A binder at this site on ubiquitin-conjugating enzyme E2 U (isoform 5, from Homininae) faced a mixed chemical problem. Acidic and polar side chains, which are costly to bury without partners, lay among prolines and other nonpolar groups, on a surface made largely of loops. The binder was a nanobody, and both chains are numbered sequentially, without an antibody numbering scheme. All structures here were computed, so every effect on binding is a prediction, not a measurement.

Target sequence: MHGRAYLLLHRDFCDLKENNYKGITAKPVSEDMMEWEVEIEGLQNSVWQGLVFQLTIHFTSEYNYAPPVVKFITIPFHPNVDPHTGQPCIDFLDNPEKWNTNYTLSSILLALQVMLSNPVLENPVNLEAARILVKDESLYRTILRLFNRPLQMKDDSQELPKDPRKCISAQSSKFHWTVLQMEENGSTASERMEFKMKNLSLEAA

Starting nanobody: EVQLVESGGGVVQPGGSLRLSCVASRIIIRDNRMAWYRQTPGNQRDWLATINTRGGAWYADSVKGRFTVSRDNAKNTVYLQMNSLRPEDTALYYCRDDWYDYWGQGTLVTVSS

Predicted structure:
Amino acid sequence: MHGRAYLLLHRDFCDLKENNYKGITAKPVSEDMMEWEVEIEGLQNSVWQGLVFQLTIHFTSEYNYAPPVVKFITIPFHPNVDPHTGQPCIDFLDNPEKWNTNYTLSSILLALQVMLSNPVLENPVNLEAARILVKDESLYRTILRLFNRPLQMKDDSQELPKDPRKCISAQSSKFHWTVLQMEENGSTASERMEFKMKNLSLEAA
Amino acid sequence: EVQLVESGGGVVQPGGSLRLSCVASRIIIRDNRMAWYRQTPGNQRDWLATINTRGGAWYADSVKGRFTVSRDNAKNTVYLQMNSLRPEDTALYYCRDDWYDYWGQGTLVTVSS
Repeated sequence: MHGRAYLLLHRDFCDLKENNYKGITAKPVSEDMMEWEVEIEGLQNSVWQGLVFQLTIHFTSEYNYAPPVVKFITIPFHPNVDPHTGQPCIDFLDNPEKWNTNYTLSSILLALQVMLSNPVLENPVNLEAARILVKDESLYRTILRLFNRPLQMKDDSQELPKDPRKCISAQSSKFHWTVLQMEENGSTASERMEFKMKNLSLEAA
Repeated sequence: EVQLVESGGGVVQPGGSLRLSCVASRIIIRDNRMAWYRQTPGNQRDWLATINTRGGAWYADSVKGRFTVSRDNAKNTVYLQMNSLRPEDTALYYCRDDWYDYWGQGTLVTVSS
């Protein structure tokens, strides 16, 4: 007998696989579907472009009345990720007033992609990362490429990947498609609540 | 071995209050999201409340406004303040560590006149 959280995640996993969002890979790693391994590629035209966030998501039986717990497999050098715990500081995960039962697995993953790709510099939980990003973005990008390599896709035989299959125009097109897909597939007409990126407290890099 | 030990259960009249405690040993819960559940015989455990590491809290609709979850990291303890208790709140109450999936043995709350 499976509870509410399992049924929601099973349905949402099927939806996620059918949509095949670019730059997002997620799979359950437990039989009860409560533990997930996730890889999220940074968005086009962000400081994280071409890099990969590797994280775990832990759901519990109170999902989706409460959000899941998100932790990084390797803690990224990122203004909005706690450098000691590896937990991201994201308002829909941390502020009870911002969590909404209309979030689905896909919308959570897409929201994470946007939020993590575009660091918020106000009141950062990692001050060092924020200061370097503000003071010298070129240096920040260099640090990311050199010291956050475990967050990139596999294949270290080449320096920084100039991945031709993720060319800028194709990546941008797939990003727009992914956002439109989320808005269309993540809600009914009455639930098409305009989950535009504003509700995710996101800013352009 | 890791243990979560609930206490503070007992018999109380309808409308009364109880405060449950969950003390952890051999694990530091400061960095973990913690939750309270309850169970009646023959039923699955029902989620009641969750508290994250920053003190943000979520509640099941059945207890919202009556129950308050809190934590004292210095004492490695999570609390559940239960007010306006009803006979249907009679259950075995468990705390849980949401990251490592540890459960306590439970403390019994009985609400009857």

## Variant 1: position 52

Introduced into the starting design, asparagine 52 to glycine produced a predicted gain in binding. In the binder's CDR2, Asn52 had hydrogen-bonded to the backbone of target Asp94, whereas glycine made no lasting contact. The contacts did not explain the gain, though glycine may have let the loop settle more comfortably. This variant became the running best.

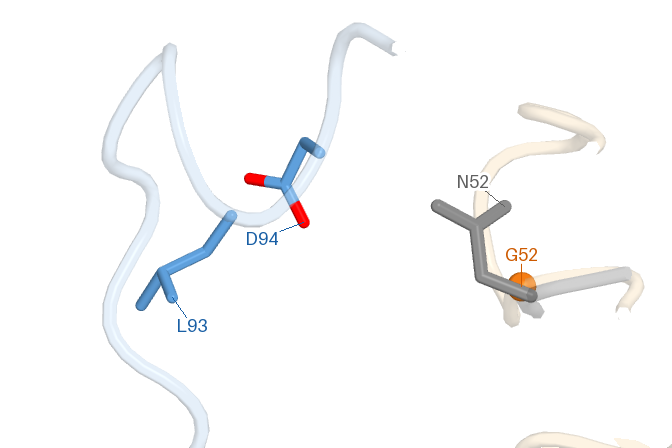
Asparagine 52 to glycine near target Leu93 and Asp94, with the old side chain in gray, the new residue in orange and target residues in blue. These views use one predicted model apiece and draw its polar contacts as dashes; the text counts only contacts that most of the models share.

## Variant 2: position 31

The aspartate 31 to alanine variant looked like a step backward in predicted binding. Asp31 in CDR1 had rested against target Thr85 and made a backbone hydrogen bond with target Gln87. Alanine only grazed Thr85, suggesting that it was too small to hold this polar edge. Asp31 stayed.

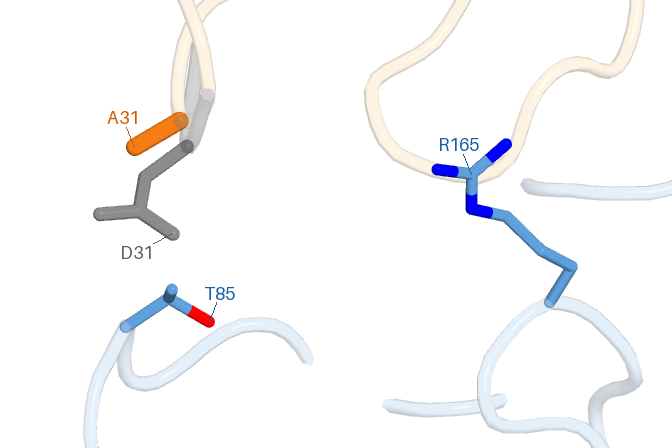
Aspartate 31 to alanine, with target Thr85 and Arg165.

## Variant 3: position 55

Relative to the running best, glycine 55 to aspartate made the nanobody a better predicted binder. Neither residue held a steady target contact from this CDR2 position, although binder Trp99 gained packing against target Thr56. The benefit may have been indirect, through loop shape or overall charge. Asp55 was carried forward.

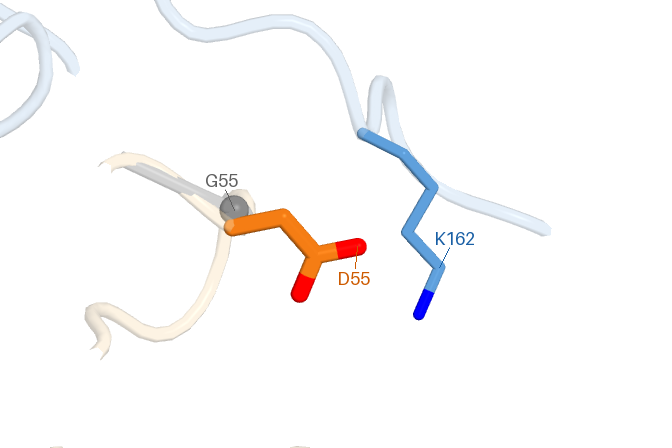
Glycine 55 to aspartate near target Lys162, with the old binder laid onto the new pose.

## Variant 4: positions 31 and 33

The variant combining aspartate 31 to asparagine and arginine 33 to glutamine was predicted to bind less strongly. Asn31 lost the hold on target Thr85 and only brushed Gln87. Gln33, also in CDR1, still reached target Pro67 and Val69 but lacked arginine's salt bridge to Glu62 and hydrogen bond to Thr60. Binder Trp99 lost some contacts too. The missing charge pair was a plausible cause, but the replacements could not be separated, and neither was kept.

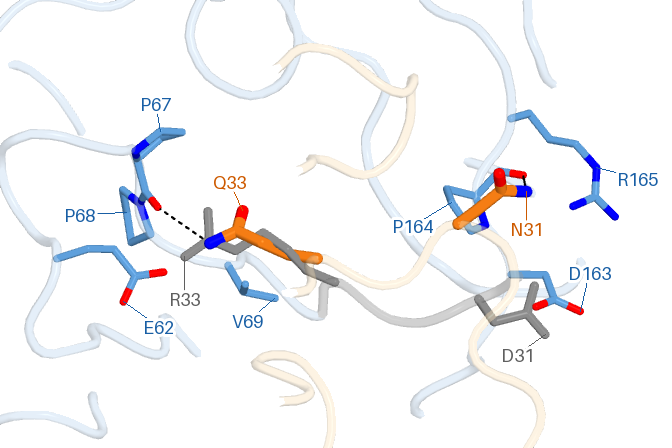
Arginine 33 to glutamine and aspartate 31 to asparagine, with target residues including Glu62, Pro67, Val69 and Arg165.

## Variant 5: positions 55 and 99

Introduced together, aspartate 55 to isoleucine and tryptophan 99 to lysine produced a large predicted loss in binding. In CDR3, Trp99 had lain across target Thr56, His58, Val69 and Lys71. Lysine gave up that packing and put a positive charge near Lys71, while binder Arg33 lost its bond to target Thr60. Ile55 gained contact with target Pro164 and Arg165. The lost aromatic surface seemed the likelier cause, though it was not isolated. Both replacements were dropped.

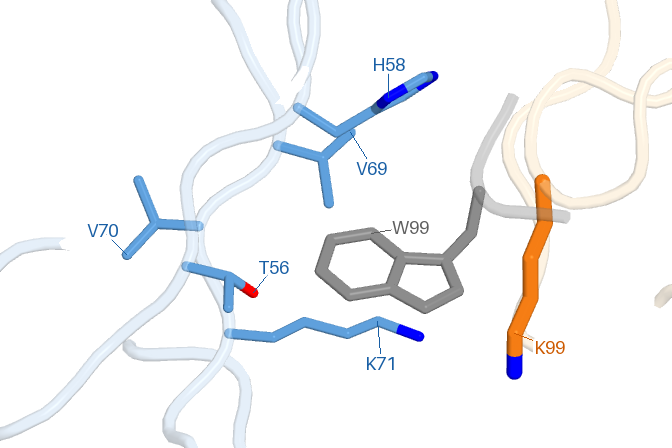
Tryptophan 99 to lysine, with target Thr56, His58, Val69 and Lys71.

## Variant 6: positions 58 and 98

With tryptophan 58 to leucine and aspartate 98 to lysine, predicted binding took a long step backward. Trp58 in CDR2 had covered target Ala66, Pro67, Leu93, Asp94 and Pro96, a largely nonpolar patch suited to a broad ring. Asp98 in CDR3 had touched target Thr60, close to the like charge of Glu62. The variant could not be placed reliably on the target, leaving no new contacts to interpret, and it was discarded.

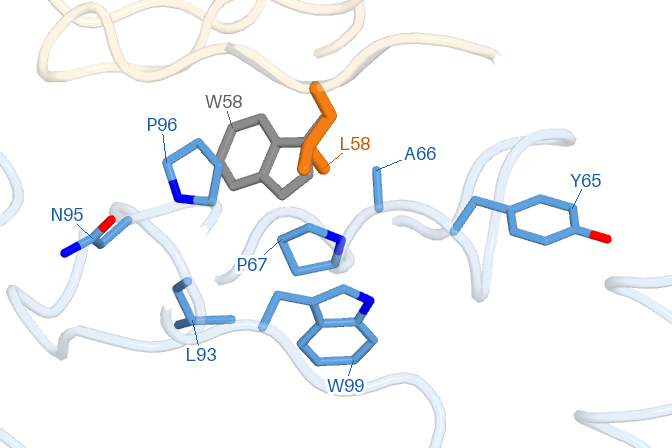
Tryptophan 58 to leucine, laid onto the earlier design's pose, with target residues including Ala66, Pro67, Leu93 and Pro96.

## Variant 7: position 98

Compared with the running best, aspartate 98 to glutamine gave a poorer predicted binder. Glutamine replaced the apparent repulsion from target Glu62 with a hydrogen bond, but the pose shifted. Binder Arg33 and Trp99 found new contacts, while hydrogen bonds from binder Arg33, Tyr37 and Thr50 to target Thr60, Ser61 and Glu62, respectively, disappeared. A local repair seemed to have unsettled the wider polar network, and Asp98 remained.

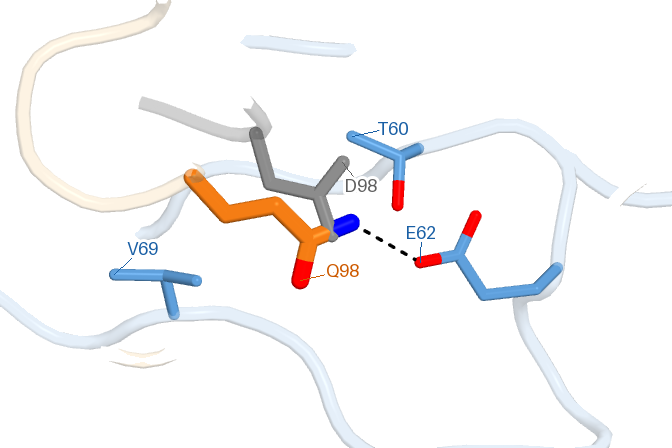
Aspartate 98 to glutamine, with target Thr60, Glu62 and Val69.

## Variant 8: position 96

The arginine 96 to tyrosine variant was expected to bind much less strongly. Arg96 in CDR3 had only skimmed target Thr60, and tyrosine only skimmed His58. Binder Thr53 and Trp99 gained contacts, but Arg33 and Asp98 let go of target Thr60, and Tyr37 of target Ser61. Arginine may therefore have supported its neighbors in a way that a rigid ring could not. It was retained.

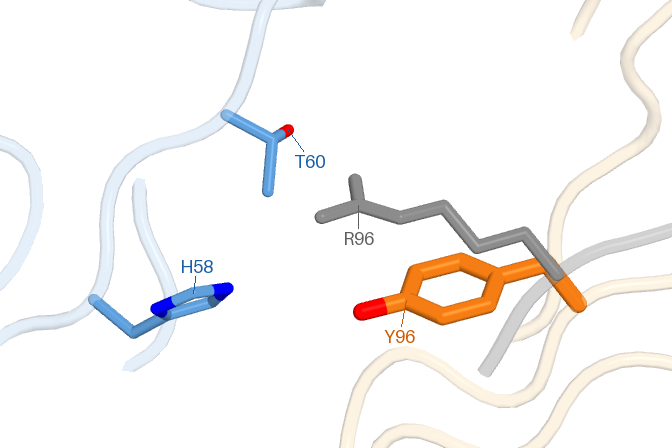
Arginine 96 to tyrosine, with target His58 and Thr60.

## Variant 9: position 54

Placed in the running best, arginine 54 to methionine produced a predicted loss in binding. From CDR2, Arg54 had formed salt bridges with target Asp82 and Asp94 and packed against Cys89, Pro164 and Cys167. Methionine, long but uncharged, made only glancing contact with Asp94 and Arg165. Other contacts rearranged, with both gains and losses. This acidic region appeared to favor a positive partner, and Arg54 stayed.

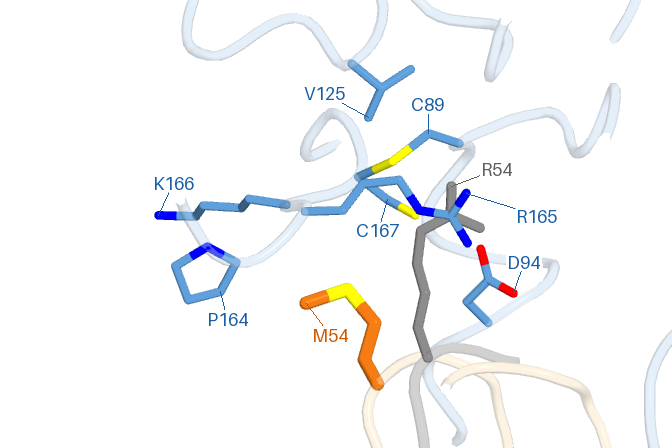
Arginine 54 to methionine, with target residues including Cys89, Asp94, Pro164 and Arg165.

## Variant 10: positions 53 and 96

The pairing of threonine 53 to serine with arginine 96 to leucine looked like a setback for predicted binding. Ser53 in CDR2 hydrogen-bonded to target Gln87, which threonine had hardly reached. Leu96 had no stable target contact, and binder Arg33 again lost target Thr60. That echoed the tyrosine variant and cast suspicion on position 96, without establishing serine's own effect. Neither replacement was kept.

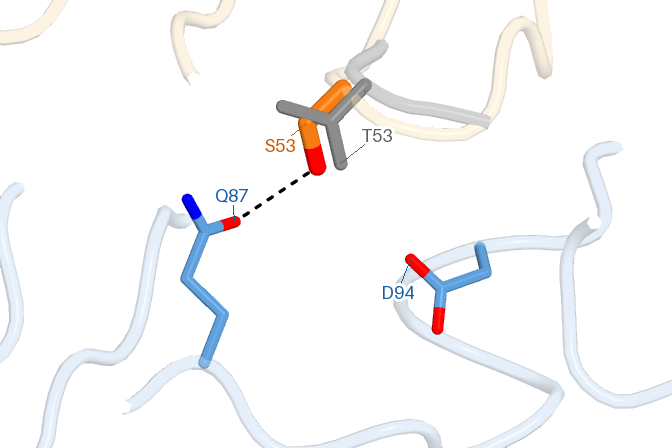
Threonine 53 to serine, with target Gln87 and Asp94.

## Variant 11: position 56

Relative to the running best, glycine 56 to glutamate made the nanobody a far poorer predicted binder. Gly56 in CDR2 had sat in faint contact with target Asp94, Pro96 and Pro164. The variant had no dependable pose, so any explanation was tentative: glutamate may have crowded this space, repelled Asp94 or strained the loop. Glycine remained.

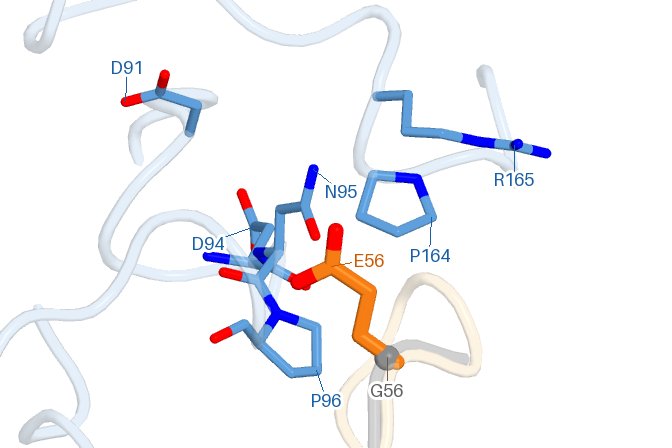
Glycine 56 to glutamate, laid onto the earlier design's pose, with target residues including Asp94, Pro96 and Pro164.

## Variant 12: position 96

The arginine 96 to asparagine variant probably bound less strongly, according to the prediction. Only the faint contact with target Thr60 disappeared, which hardly explained the result. With aromatic, aliphatic and small polar residues all appearing in poorer variants, arginine's charge or reach may have mattered indirectly. The running best was unchanged.

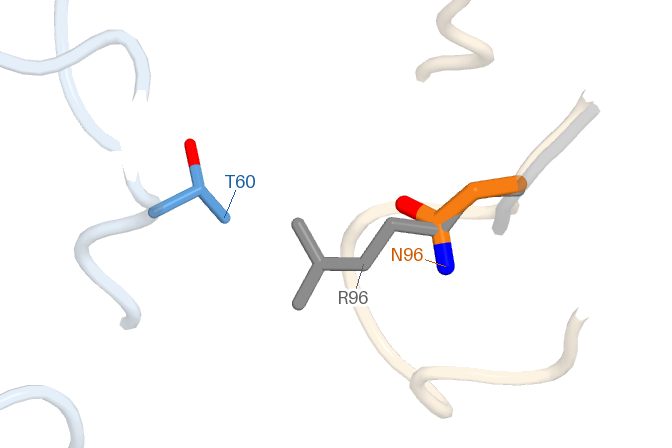
Arginine 96 to asparagine, with target Thr60.

## Variant 13: position 56

Introduced into the running best, glycine 56 to proline produced a large loss in computed binding. Proline packed against target Pro96, closer than glycine had, but the pose moved. Although binder Trp99 gained contacts, Asp31, Arg33 and Tyr37 lost those with target Thr85, Thr60 and Ser61, respectively. Like the glutamate result, this suggested a need for glycine's small size or backbone freedom. Proline was not kept.

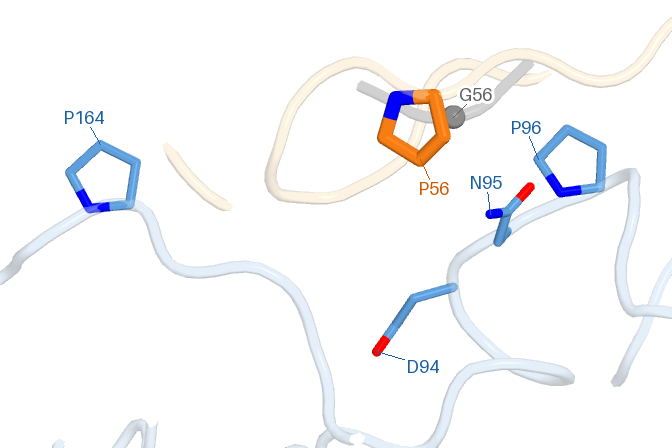
Glycine 56 to proline, with target Asp94, Asn95, Pro96 and Pro164.

## Variant 14: position 33

The arginine 33 to asparagine variant looked like a step down in modelled binding. Asparagine still packed against target Val69 but lost the salt bridge to Glu62 and the hydrogen bonds to Thr60 and the Pro67 backbone. New contacts from binder Asn32 to target Lys71 and binder Trp47 to target Ala66 apparently did not compensate. This lone replacement supported a need for length and positive charge, and Arg33 stayed.

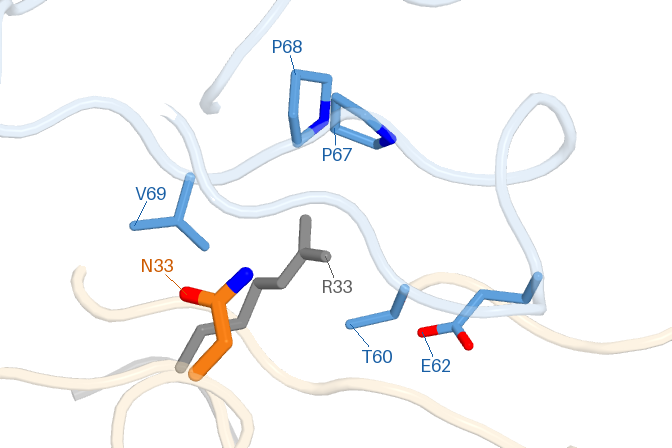
Arginine 33 to asparagine, with target Thr60, Glu62, Pro67 and Val69.

## Variant 15: positions 54 and 56

Together, arginine 54 to tyrosine and glycine 56 to isoleucine gave a much poorer predicted binder than the running best. No trustworthy pose emerged. The pair removed the positive partner of target Asp82 and Asp94 and added branched bulk where glycine had sat. Either could have been responsible, given the earlier results at both positions, and both were dropped.

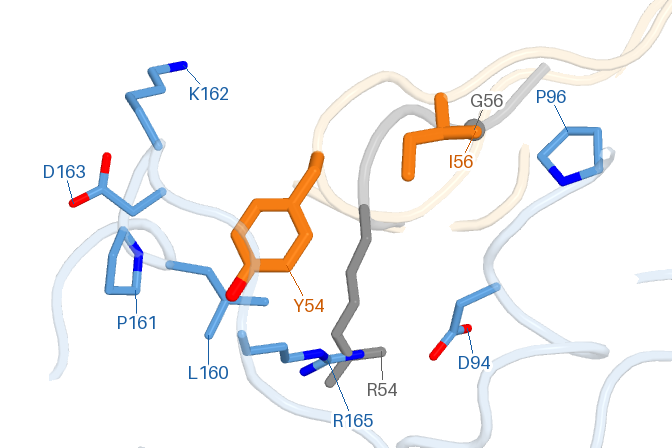
Arginine 54 to tyrosine and glycine 56 to isoleucine, with target residues including Asp94, Pro96 and Arg165.

## Variant 16: positions 53 and 101

The variant carrying threonine 53 to valine and aspartate 101 to serine was predicted to bind more strongly. Valine, shaped like threonine but with a methyl in place of the hydroxyl, packed against target Gln87 where contact had been marginal. Position 101 in CDR3 made no steady target contact before or after. Better packing was a plausible explanation, but removing the charge could also have helped. Both replacements entered the running best.

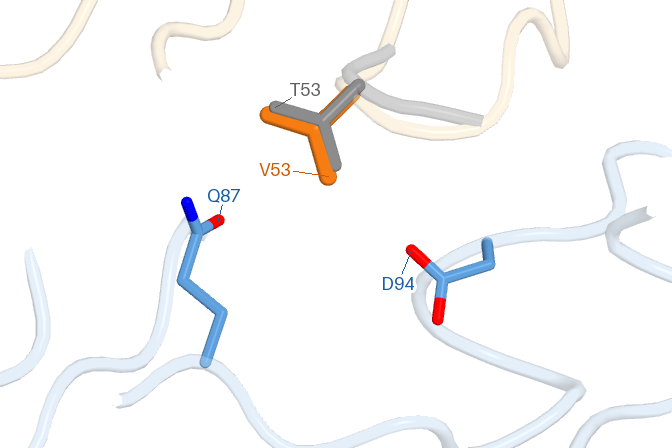
Threonine 53 to valine, with target Gln87 and Asp94.

## Variant 17: positions 33 and 99

Introduced into the running best, arginine 33 to threonine and tryptophan 99 to phenylalanine produced a large predicted loss in binding. Thr33 retained only the packing on target Val69. Phe99 kept target His58 and Lys71, but its smaller ring no longer covered Thr56 or Val69. Both positions lost contacts, so their shares of the loss were unknown. Neither replacement was carried forward.

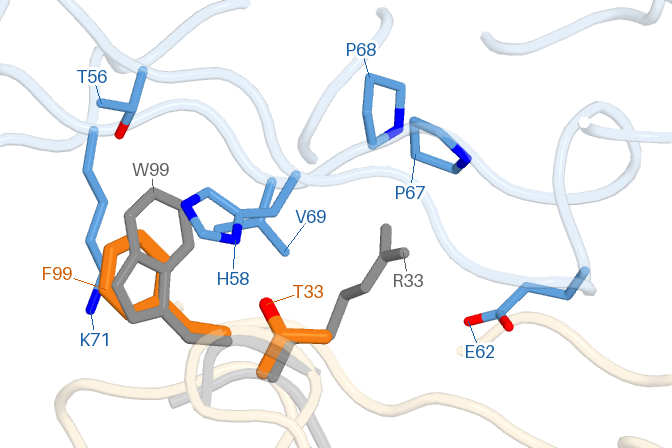
Tryptophan 99 to phenylalanine and arginine 33 to threonine, with target residues including Thr56, His58, Glu62, Val69 and Lys71.

## What the target wanted

The best design was variant 16, which combined Gly52, Val53, Asp55 and Ser101. It was predicted to bind far better than the start, with a confidently modelled interface.

Final nanobody: EVQLVESGGGVVQPGGSLRLSCVASRIIIRDNRMAWYRQTPGNQRDWLATIGVRDGAWYADSVKGRFTVSRDNAKNTVYLQMNSLRPEDTALYYCRDDWYSYWGQGTLVTVSS

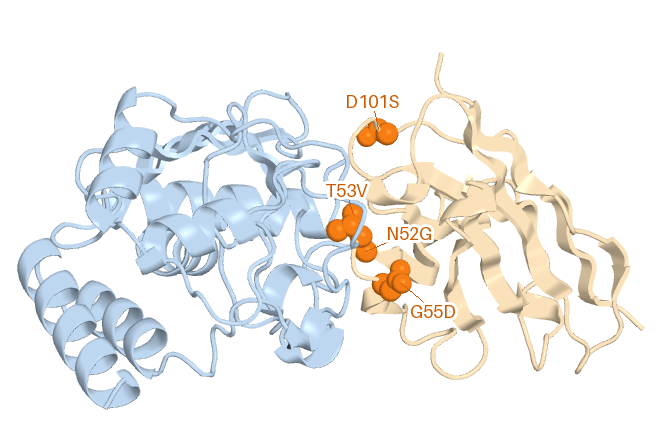
The final complex, with the target in pale blue, the binder in pale orange and side chains that differ from the start as orange spheres.

The predictions favored long, positive side chains facing the target's acids: binder Arg33 at Glu62 and binder Arg54 at Asp94. The binder's framework residues Tyr37 and Trp47, with Thr50 in CDR2, completed the contacts around target Glu62 but were never varied. Broad aromatic rings covered the neighboring surfaces, binder Trp58 over target Pro67 and Pro96, and binder Trp99 over target His58 and Val69. Variants lacking either fared far worse, though each also carried another replacement.

At the edges, the models preferred binder Asp31 by target Thr85, glycine at 52 and aspartate at 55. Valine at 53, against target Gln87, was favored in combination with Ser101. The predictions argued against giving binder position 56 a side chain, replacing Arg96 because it looked idle, or neutralizing Asp98 with glutamine. Above all, they disfavored gaining a local contact at the expense of the hydrogen bonds to target Thr60, Ser61 and Glu62.